# Peptidase S16 minibinder: a walk through the substitutions

The target is Peptidase S16 from Alteromonas; the chain used may be just one domain of it.

Target sequence: MSQSQVPLFPLSAHLLPEGRMYLRIFEPRYIRMVKQACAENTGFVMCMLNAKGDKSANEHIYPIGTFAHVVDFDLMDDGLLGIKVAGSHLVEVSNITSESDGLRLGQCTSLSDWPEDIDPKKIAPMDERLKEIFAKYEDISGLYDNPRFNDPLWVLRRWLELLPVDGGLKQQFLQHNDCSKLLNYLNALVP

Starting binder sequence: MPKDVIEFLKMILRKLIGNDDVDEEELEEFLDLWIFFLTYFFDADSEEGKRFQKLYDKIIKKIQ

Structure prediction before any mutation:
Amino acid sequence: MSQSQVPLFPLSAHLLPEGRMYLRIFEPRYIRMVKQACAENTGFVMCMLNAKGDKSANEHIYPIGTFAHVVDFDLMDDGLLGIKVAGSHLVEVSNITSESDGLRLGQCTSLSDWPEDIDPKKIAPMDERLKEIFAKYEDISGLYDNPRFNDPLWVLRRWLELLPVDGGLKQQFLQHNDCSKLLNYLNALVP
Amino acid sequence: MPKDVIEFLKMILRKLIGNDDVDEEELEEFLDLWIFFLTYFFDADSEEGKRFQKLYDKIIKKIQ
């Protein structure tokens, strides 16, 4: 059997490793995707949208995404499916196809994690600012049972998720084997 | 340093956009939508997802 095709979920919100996201799902193809992932104990790729990309050529999906699993779900009042997903690791997506109902599939290659052991002093005050954001917004903090504000890579990933910038810029940071460009960017942005 | 989280987030947004291009009310509206966007999302192909994407793209264009 060839390398399994993995369902793709393209969206404007961005999920990174160890991140959490709450999704409200309307479309039958994505409801099917979630039910199948839960039944088979598998996952799907959370992809970043490229608003300028040609949708007919699947160029509206940036190549780096995050493999994710459903960690909770409920039935909403209006019959929508609410799910919480957890990001595990980065993947690069290729060879995108579509199933008969329009659900996209892609081949996925796992990307290496950032190998850095970052001095916690280098992310101050980003760590404290992130704590303040989490304390203010229960809808964000409620996604996490054990937020790791003492873990520099965890903090950097949460900041990259939070930034309201185009996925193309996030792709550039994620393409590098280390986080140095992201660290420099955030140090200039967060006082 | 800003004293509270809302003013801190507005400061970040102003840096990303450029201070001269956005009034205070637009900034507060975007901040509310940004927080909502981070905690709730509809799939990109739904009618609501498409409307949300247009608003997000409008704001991101100011940043990019």

Every structure and every binding outcome below comes from a computer model's scoring of the interface, not from a measurement.

## F41S + F42P

The baseline here is the starting design. This design changes two neighboring loop residues. F41 sits against the target's A13 and L23 and shares a backbone-to-backbone hydrogen bond with R24. F42 lies against R24 and F26.

Our model estimates that F41S and F42P together boost binding, and both carry forward into the new baseline. S41 now pairs backbone-to-backbone with both Y22 and R24, while P42 keeps F26 and lets go of R24. The binder's D43 also gains a hydrogen bond to the backbone of F26. A likely reason is that the small serine lets the loop trade greasy contact for hydrogen bonding along the strand, though the two substitutions can't be separated.

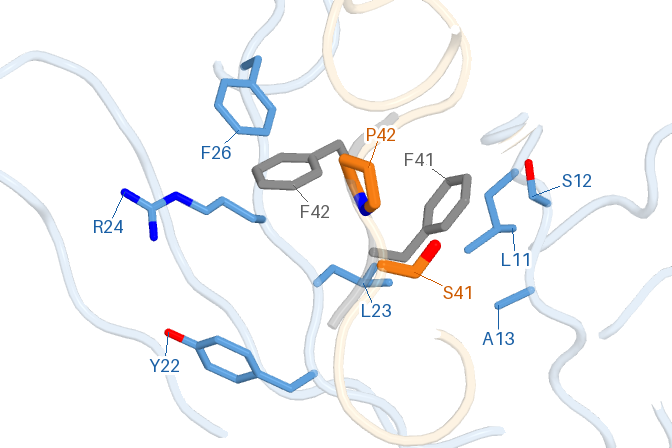
F41S and F42P, with the old side chains in gray, the new ones in orange and target residues L11, S12, A13, Y22, L23, R24 and F26 in blue. In every panel, a dashed line is a polar contact in that particular model; a bond that most other predictions lack is treated as absent in the text.

## L16V

L16 is on the binder's first helix, where it touches P164, V165 and L189 of the target. This design shortens it to valine.

L16V is predicted to leave the binder an equally good binder, so the baseline stays put. V16 still reaches V165 and L189 but gives up P164, which the binder's L13 now covers. That handover probably helps explain why a smaller greasy side chain costs nothing here.

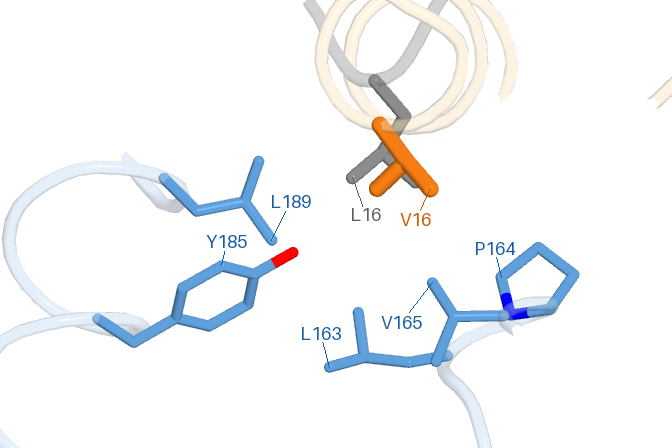
L16V, shown with target residues L163, P164, V165, Y185 and L189.

## L13I + L16I + W34Q

Three substitutions arrive together. On helix 1, L13 only grazes P164, and L16 has the contacts just described. On helix 2, W34 lies against L162 and P164, and its side chain hydrogen-bonds to the backbone of L162.

Against the target, this trio is predicted to make for a worse binder, and the baseline is unchanged. I13 settles onto P164, and I16 keeps all its old contacts and adds L163. Q34 holds on to the hydrogen bond but loses the packing around it. That lost aromatic surface may be the cost, but nothing here isolates it.

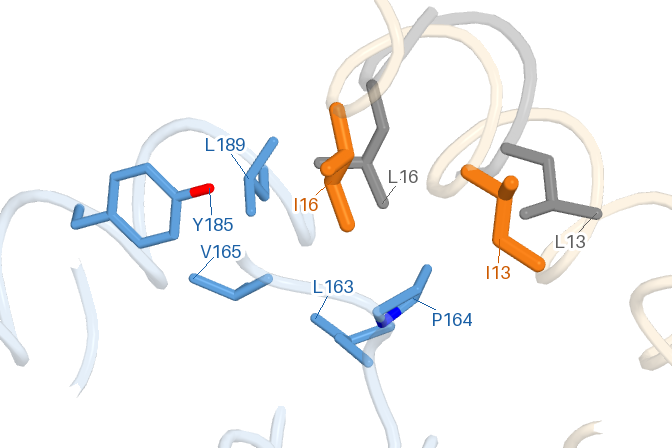
L16I and L13I, shown with target residues L163, P164, V165, Y185 and L189.

## I35Q

I35, on helix 2, rests against the target's Y137. This design swaps the greasy side chain for a polar one of similar length.

Our model estimates that I35Q greatly diminishes binding, and the baseline stays as it was. Q35 still touches Y137 and even hydrogen-bonds to it. But the whole binder shifts: V5 loses E132 and K136, I6 loses K136, and the binder's D4 picks up a salt bridge with K136. The likely lesson is that one new hydrogen bond doesn't repay putting a polar amide where a hydrophobic side chain was.

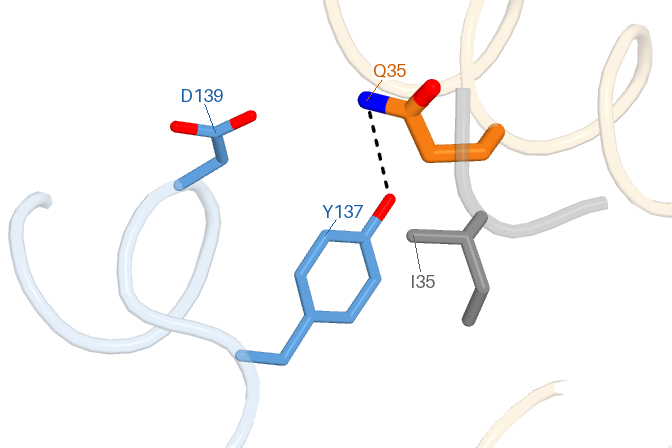
I35Q, shown with target residues Y137 and D139.

## F8R + Q64S

F8 is a helix 1 residue that touches R129, W159, V190 and P191 of the target. Q64, at the binder's last position, has no lasting contact with it. This design changes both.

F8R with Q64S is predicted to leave the binder a far weaker binder, so neither is kept. The model doesn't settle on a reliable placement for this version, so there are no new contacts to read. A plausible reason is charge: arginine brings a positive group to a mostly hydrophobic spot that already has the target's R129 beside it.

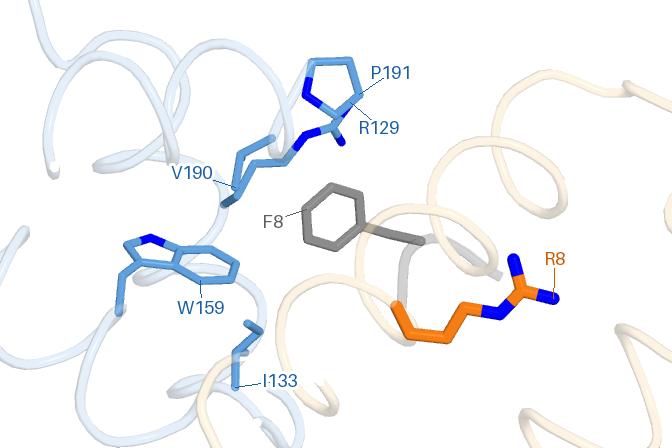
F8R, with the variant laid onto the earlier design's pose, shown with target residues R129, I133, W159, V190 and P191.

## K15V + I35V

K15, on helix 1, lies along L189 and its side chain hydrogen-bonds to that residue's backbone. I35 is the Y137 contact from before. Both become valine.

Against the target, K15V plus I35V is predicted to make for a much worse binder, and the baseline holds. V15 still touches L189 and V35 still touches Y137, but valine's side chain can't make the lysine's hydrogen bond. That loss may contribute, as may the trimmed side chain at 35; the pair doesn't say which matters more.

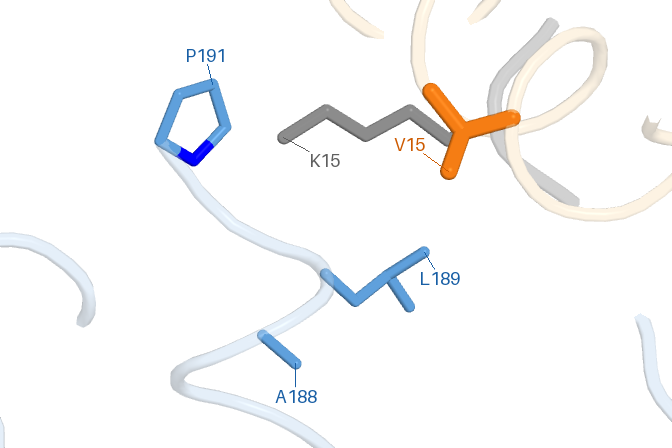
K15V, shown with target residues A188, L189 and P191.

## L16Y

This design returns to L16, with its contacts to P164, V165 and L189, and puts in a large aromatic carrying a hydroxyl.

Our model estimates that L16Y does not change binding, and the baseline stays. Y16 keeps V165, drops P164 and L189, and gains a hydrogen bond to the target's Y185. Elsewhere, L13 and L31 move onto P164, while V5 loses E132 and K136. The gains and losses probably cancel out.

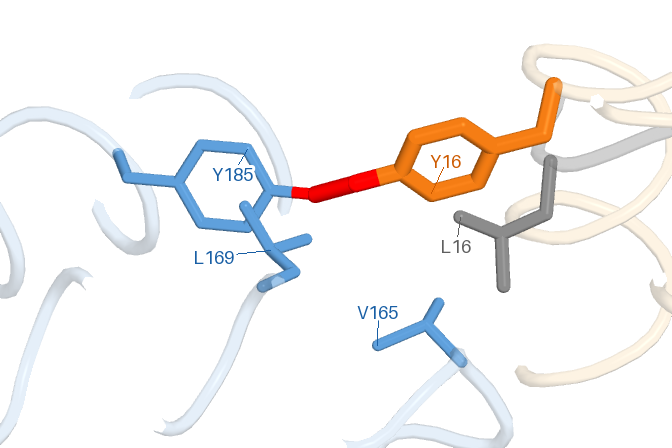
L16Y, with the old binder laid onto the new pose, shown with target residues V165, L169 and Y185.

## V5H

V5, on helix 1, touches E132, I133 and K136. This design replaces it with histidine, which is bigger and more polar.

V5H is predicted to leave the binder a far weaker binder, so it isn't carried forward. H5 keeps only K136. Giving up the greasy contact with I133 is the likeliest cost, since a polar ring is a poor stand-in for valine there.

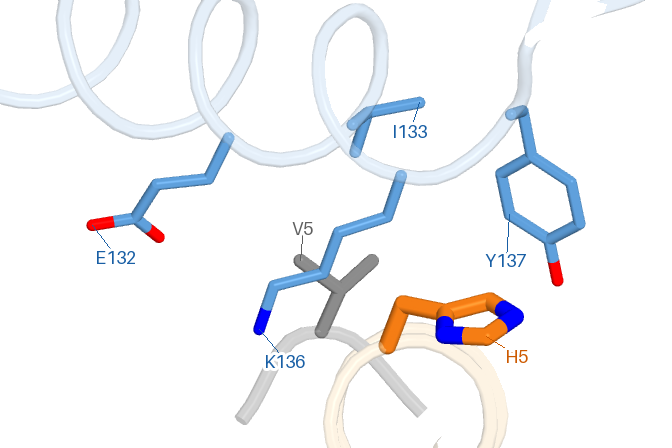
V5H, shown with target residues E132, I133, K136 and Y137.

## L13Y + K15I

L13 barely grazes P164, and K15 has its packing and hydrogen bond at L189. This design changes both helix 1 residues.

Against the target, L13Y with K15I is predicted to make for a much worse binder, and the baseline remains. Y13 finds no lasting contact. I15 still lies on L189 but, like valine before it, has no side-chain hydrogen bond to offer. V5 also loses E132, I133 and K136, touching Y137 instead. The disturbed helix probably matters, but the blame can't be divided between the two substitutions.

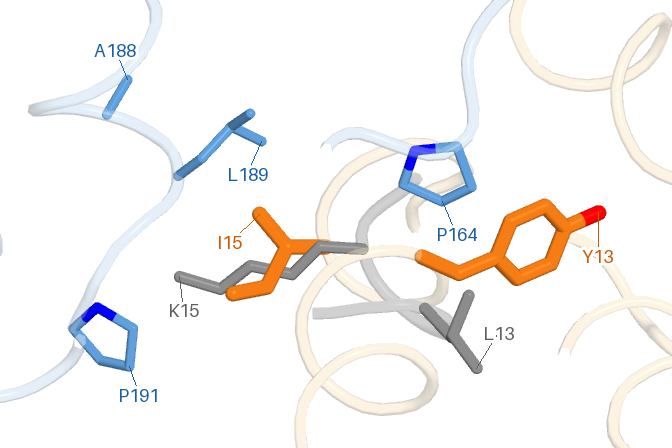
K15I and L13Y, shown with target residues P164, A188, L189 and P191.

## F30L

F30 is on helix 2 and, in the current baseline, makes no lasting contact with the target. This design gives it a smaller, non-aromatic side chain.

Our model estimates that F30L boosts binding, and it joins the baseline. L30 makes no lasting contact either. The binder's I59 now reaches P164, while F8 loses P191. These small changes don't really explain the gain.

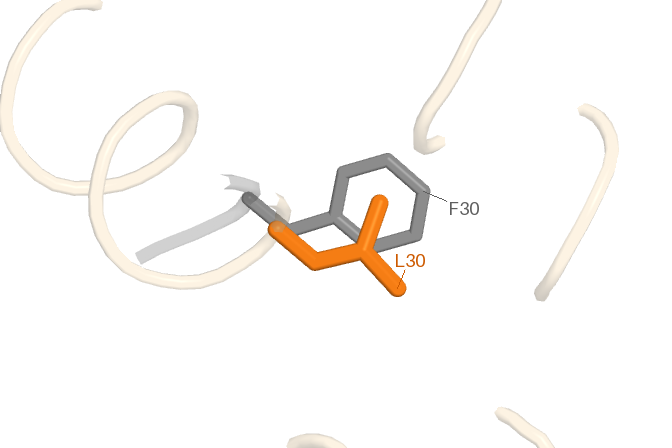
F30L, where no target residue is close enough to be drawn.

## W34H + S41L

W34 has its L162 and P164 contacts plus the hydrogen bond to the backbone of L162. S41, from the first design, touches M21 and L23 and pairs backbone-to-backbone with R24. Both change here.

W34H with S41L is predicted to leave the binder a far weaker binder, so both are dropped. H34 keeps the hydrogen bond and P164 but loses its packing on L162. L41 keeps L23 and loses the pairing with R24, and D43 loses its own backbone pairing there too. The weakened strand pairing is a likely factor, though W34H may share the cost.

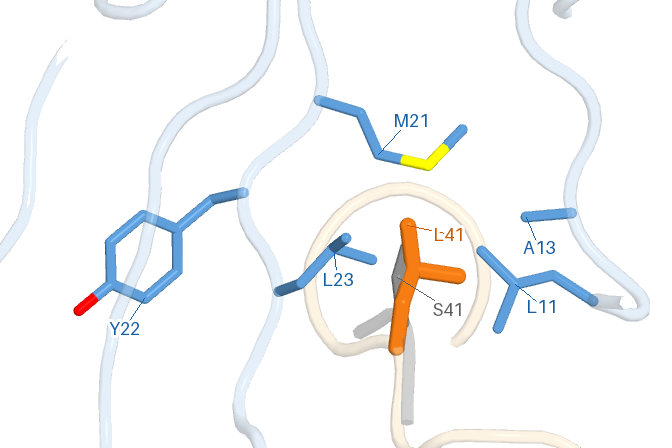
S41L, shown with target residues L11, A13, M21, Y22 and L23.

## F8Y + Y40R + Q53A

F8 now touches R129, W159 and V190. Y40, in the loop, lies on R24. Q53, on helix 3, hydrogen-bonds to S12. All three change.

Against the target, this trio is predicted to make for a worse binder, and the baseline stays. Y8 keeps all of F8's contacts. R40 loses touch with R24, and A53 can't replace the glutamine's hydrogen bond. Like charges at R40 and R24 are one plausible cause, but the three effects are tangled together.

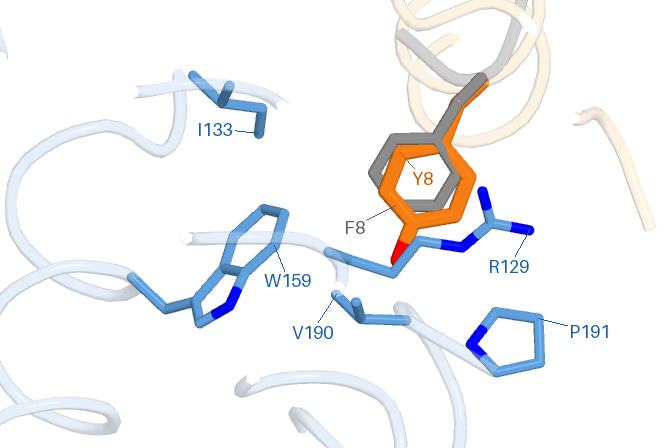
F8Y, shown with target residues R129, I133, W159, V190 and P191.

## I6R + W34Q + Y40D

I6, on helix 1, lies against K136. W34 has the contacts already described, and Y40 still rests on R24. This design changes all three.

Our model estimates that this trio boosts binding, and all three enter the baseline. R6 hydrogen-bonds to Y137. Q34 keeps the hydrogen bond to the backbone of L162, along with P164, but loses its packing on L162. D40 forms a salt bridge with R24, and its backbone bonds with Y22 and R24. Opposite charges at D40 and R24 are the most obvious attraction, though no single substitution can claim the gain.

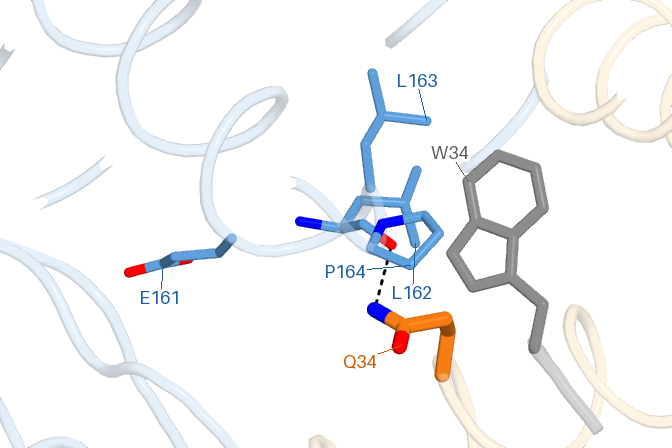
W34Q, shown with target residues E161, L162, L163 and P164.

## F8W + L9S + D57M

F8 now touches R129 and P191. Its neighbor L9 lies against I133, Y137 and W159. D57, on helix 3, just brushes A51. All three change.

F8W, L9S and D57M together are predicted to leave the binder a weaker binder, and the baseline stands. W8 is well engaged, touching R129, E132, I133 and W159 and hydrogen-bonding to E132. S9 and M57 have no lasting contact. The small, polar serine abandoning a greasy patch is a reasonable suspect, but not an isolated one.

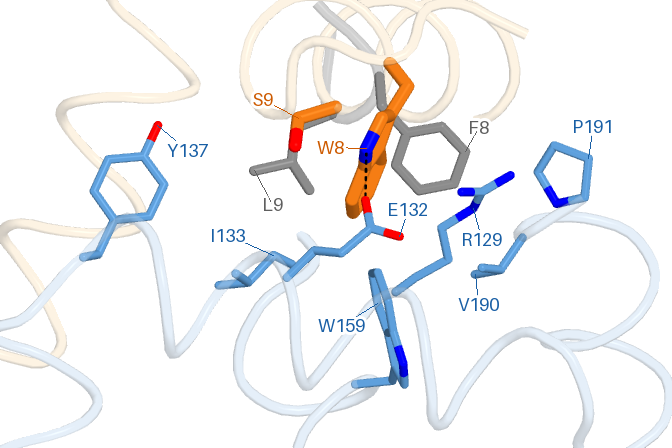
F8W and L9S, shown with target residues R129, E132, I133, Y137, W159, V190 and P191.

## F8R

F8, still on R129 and P191, becomes arginine again, this time with no other substitution.

Against the target, F8R is predicted to make for a much worse binder, so phenylalanine stays. R8 forms a salt bridge with E132, but it also sits close to the like-charged R129 and loses P191. The binder's R6 loses its hydrogen bond to Y137 as well. The repulsion and the lost hydrophobic contact probably outweigh the salt bridge.

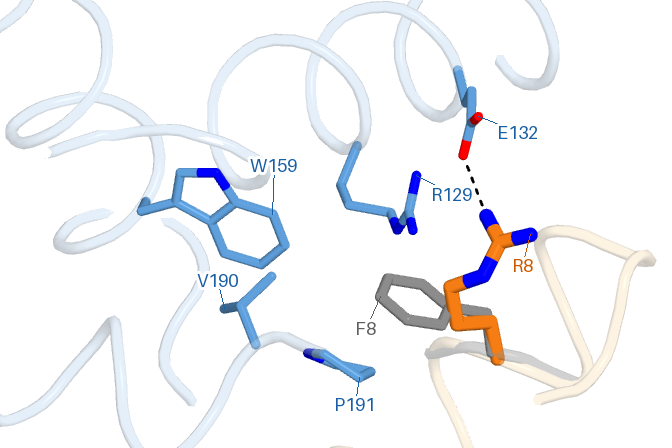
F8R, shown with target residues R129, E132, W159, V190 and P191.

## L16I + D20K + F52I

L16 now touches P164 and L189. D20, in a loop, and F52, on helix 3, have no lasting target contact. All three change.

Our model estimates that this trio does not change binding, and the baseline is kept. I16 holds both contacts and adds L163, while K20 and I52 still touch nothing. K15 loses a hydrogen bond to the backbone of A188. One similar greasy side chain for another, plus two changes away from the target, plausibly amounts to no net effect.

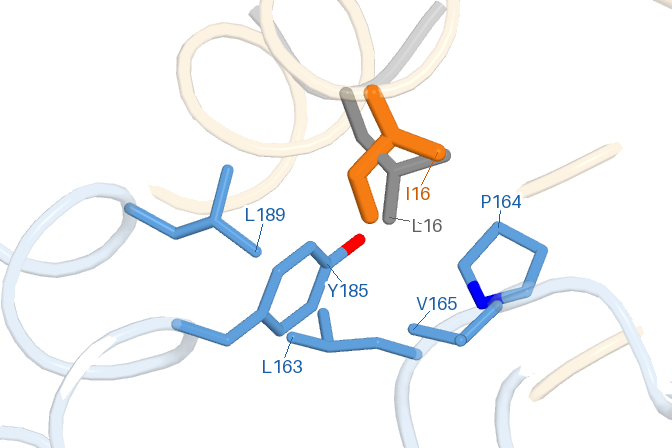
L16I, shown with target residues L163, P164, V165, Y185 and L189.

## The final design

The best design overall is the one carrying I6R, F30L, W34Q, Y40D, F41S and F42P. It is predicted to bind far better than the start.

Final binder sequence: MPKDVREFLKMILRKLIGNDDVDEEELEELLDLQIFFLTDSPDADSEEGKRFQKLYDKIIKKIQ

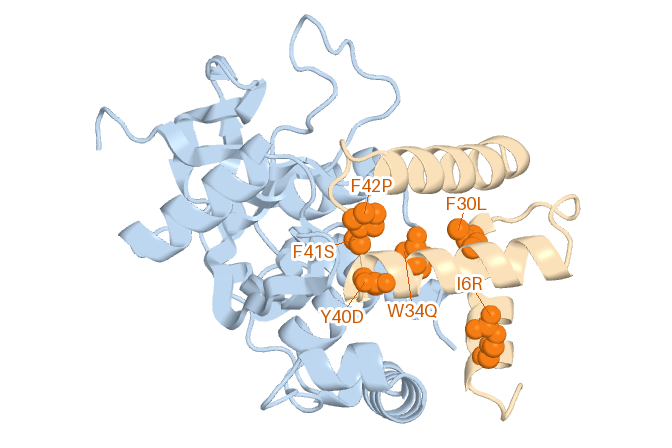
The whole final complex, with the target in pale blue, the binder in pale orange and the side chains that differ from the start as orange spheres.

## What this target wants from a binder

The predictions favor a greasy face on helix 1. Position 8 wants phenylalanine near R129 and P191: arginine alone is very costly, while tyrosine and tungsten appear only in weaker combinations. Position 5 wants a small hydrophobic side chain against I133, not histidine. Leucine at 9 looks worth keeping, though serine was never tested alone. Position 16 is forgiving: valine and tyrosine each match leucine.

On helix 2, position 35 favors isoleucine against Y137, and glutamine there is very costly. Leucine beats phenylalanine at 30 for reasons the contacts don't show. Position 34 is unsettled, since glutamine appears in both a weaker and a stronger combination.

The loop at 40–43 should pair with the strand at Y22 and R24. S41 and P42 are favored as a pair, and an acidic residue at 40 suits R24 better on charge grounds than a basic one, though both came with other changes.

Lysine at 15 is a cautious keep: both replacements came in much weaker pairs. Above all, avoid putting positive charge beside R129, or polar groups in the greasy contacts at 5 and 35, even when they offer a new hydrogen bond or salt bridge.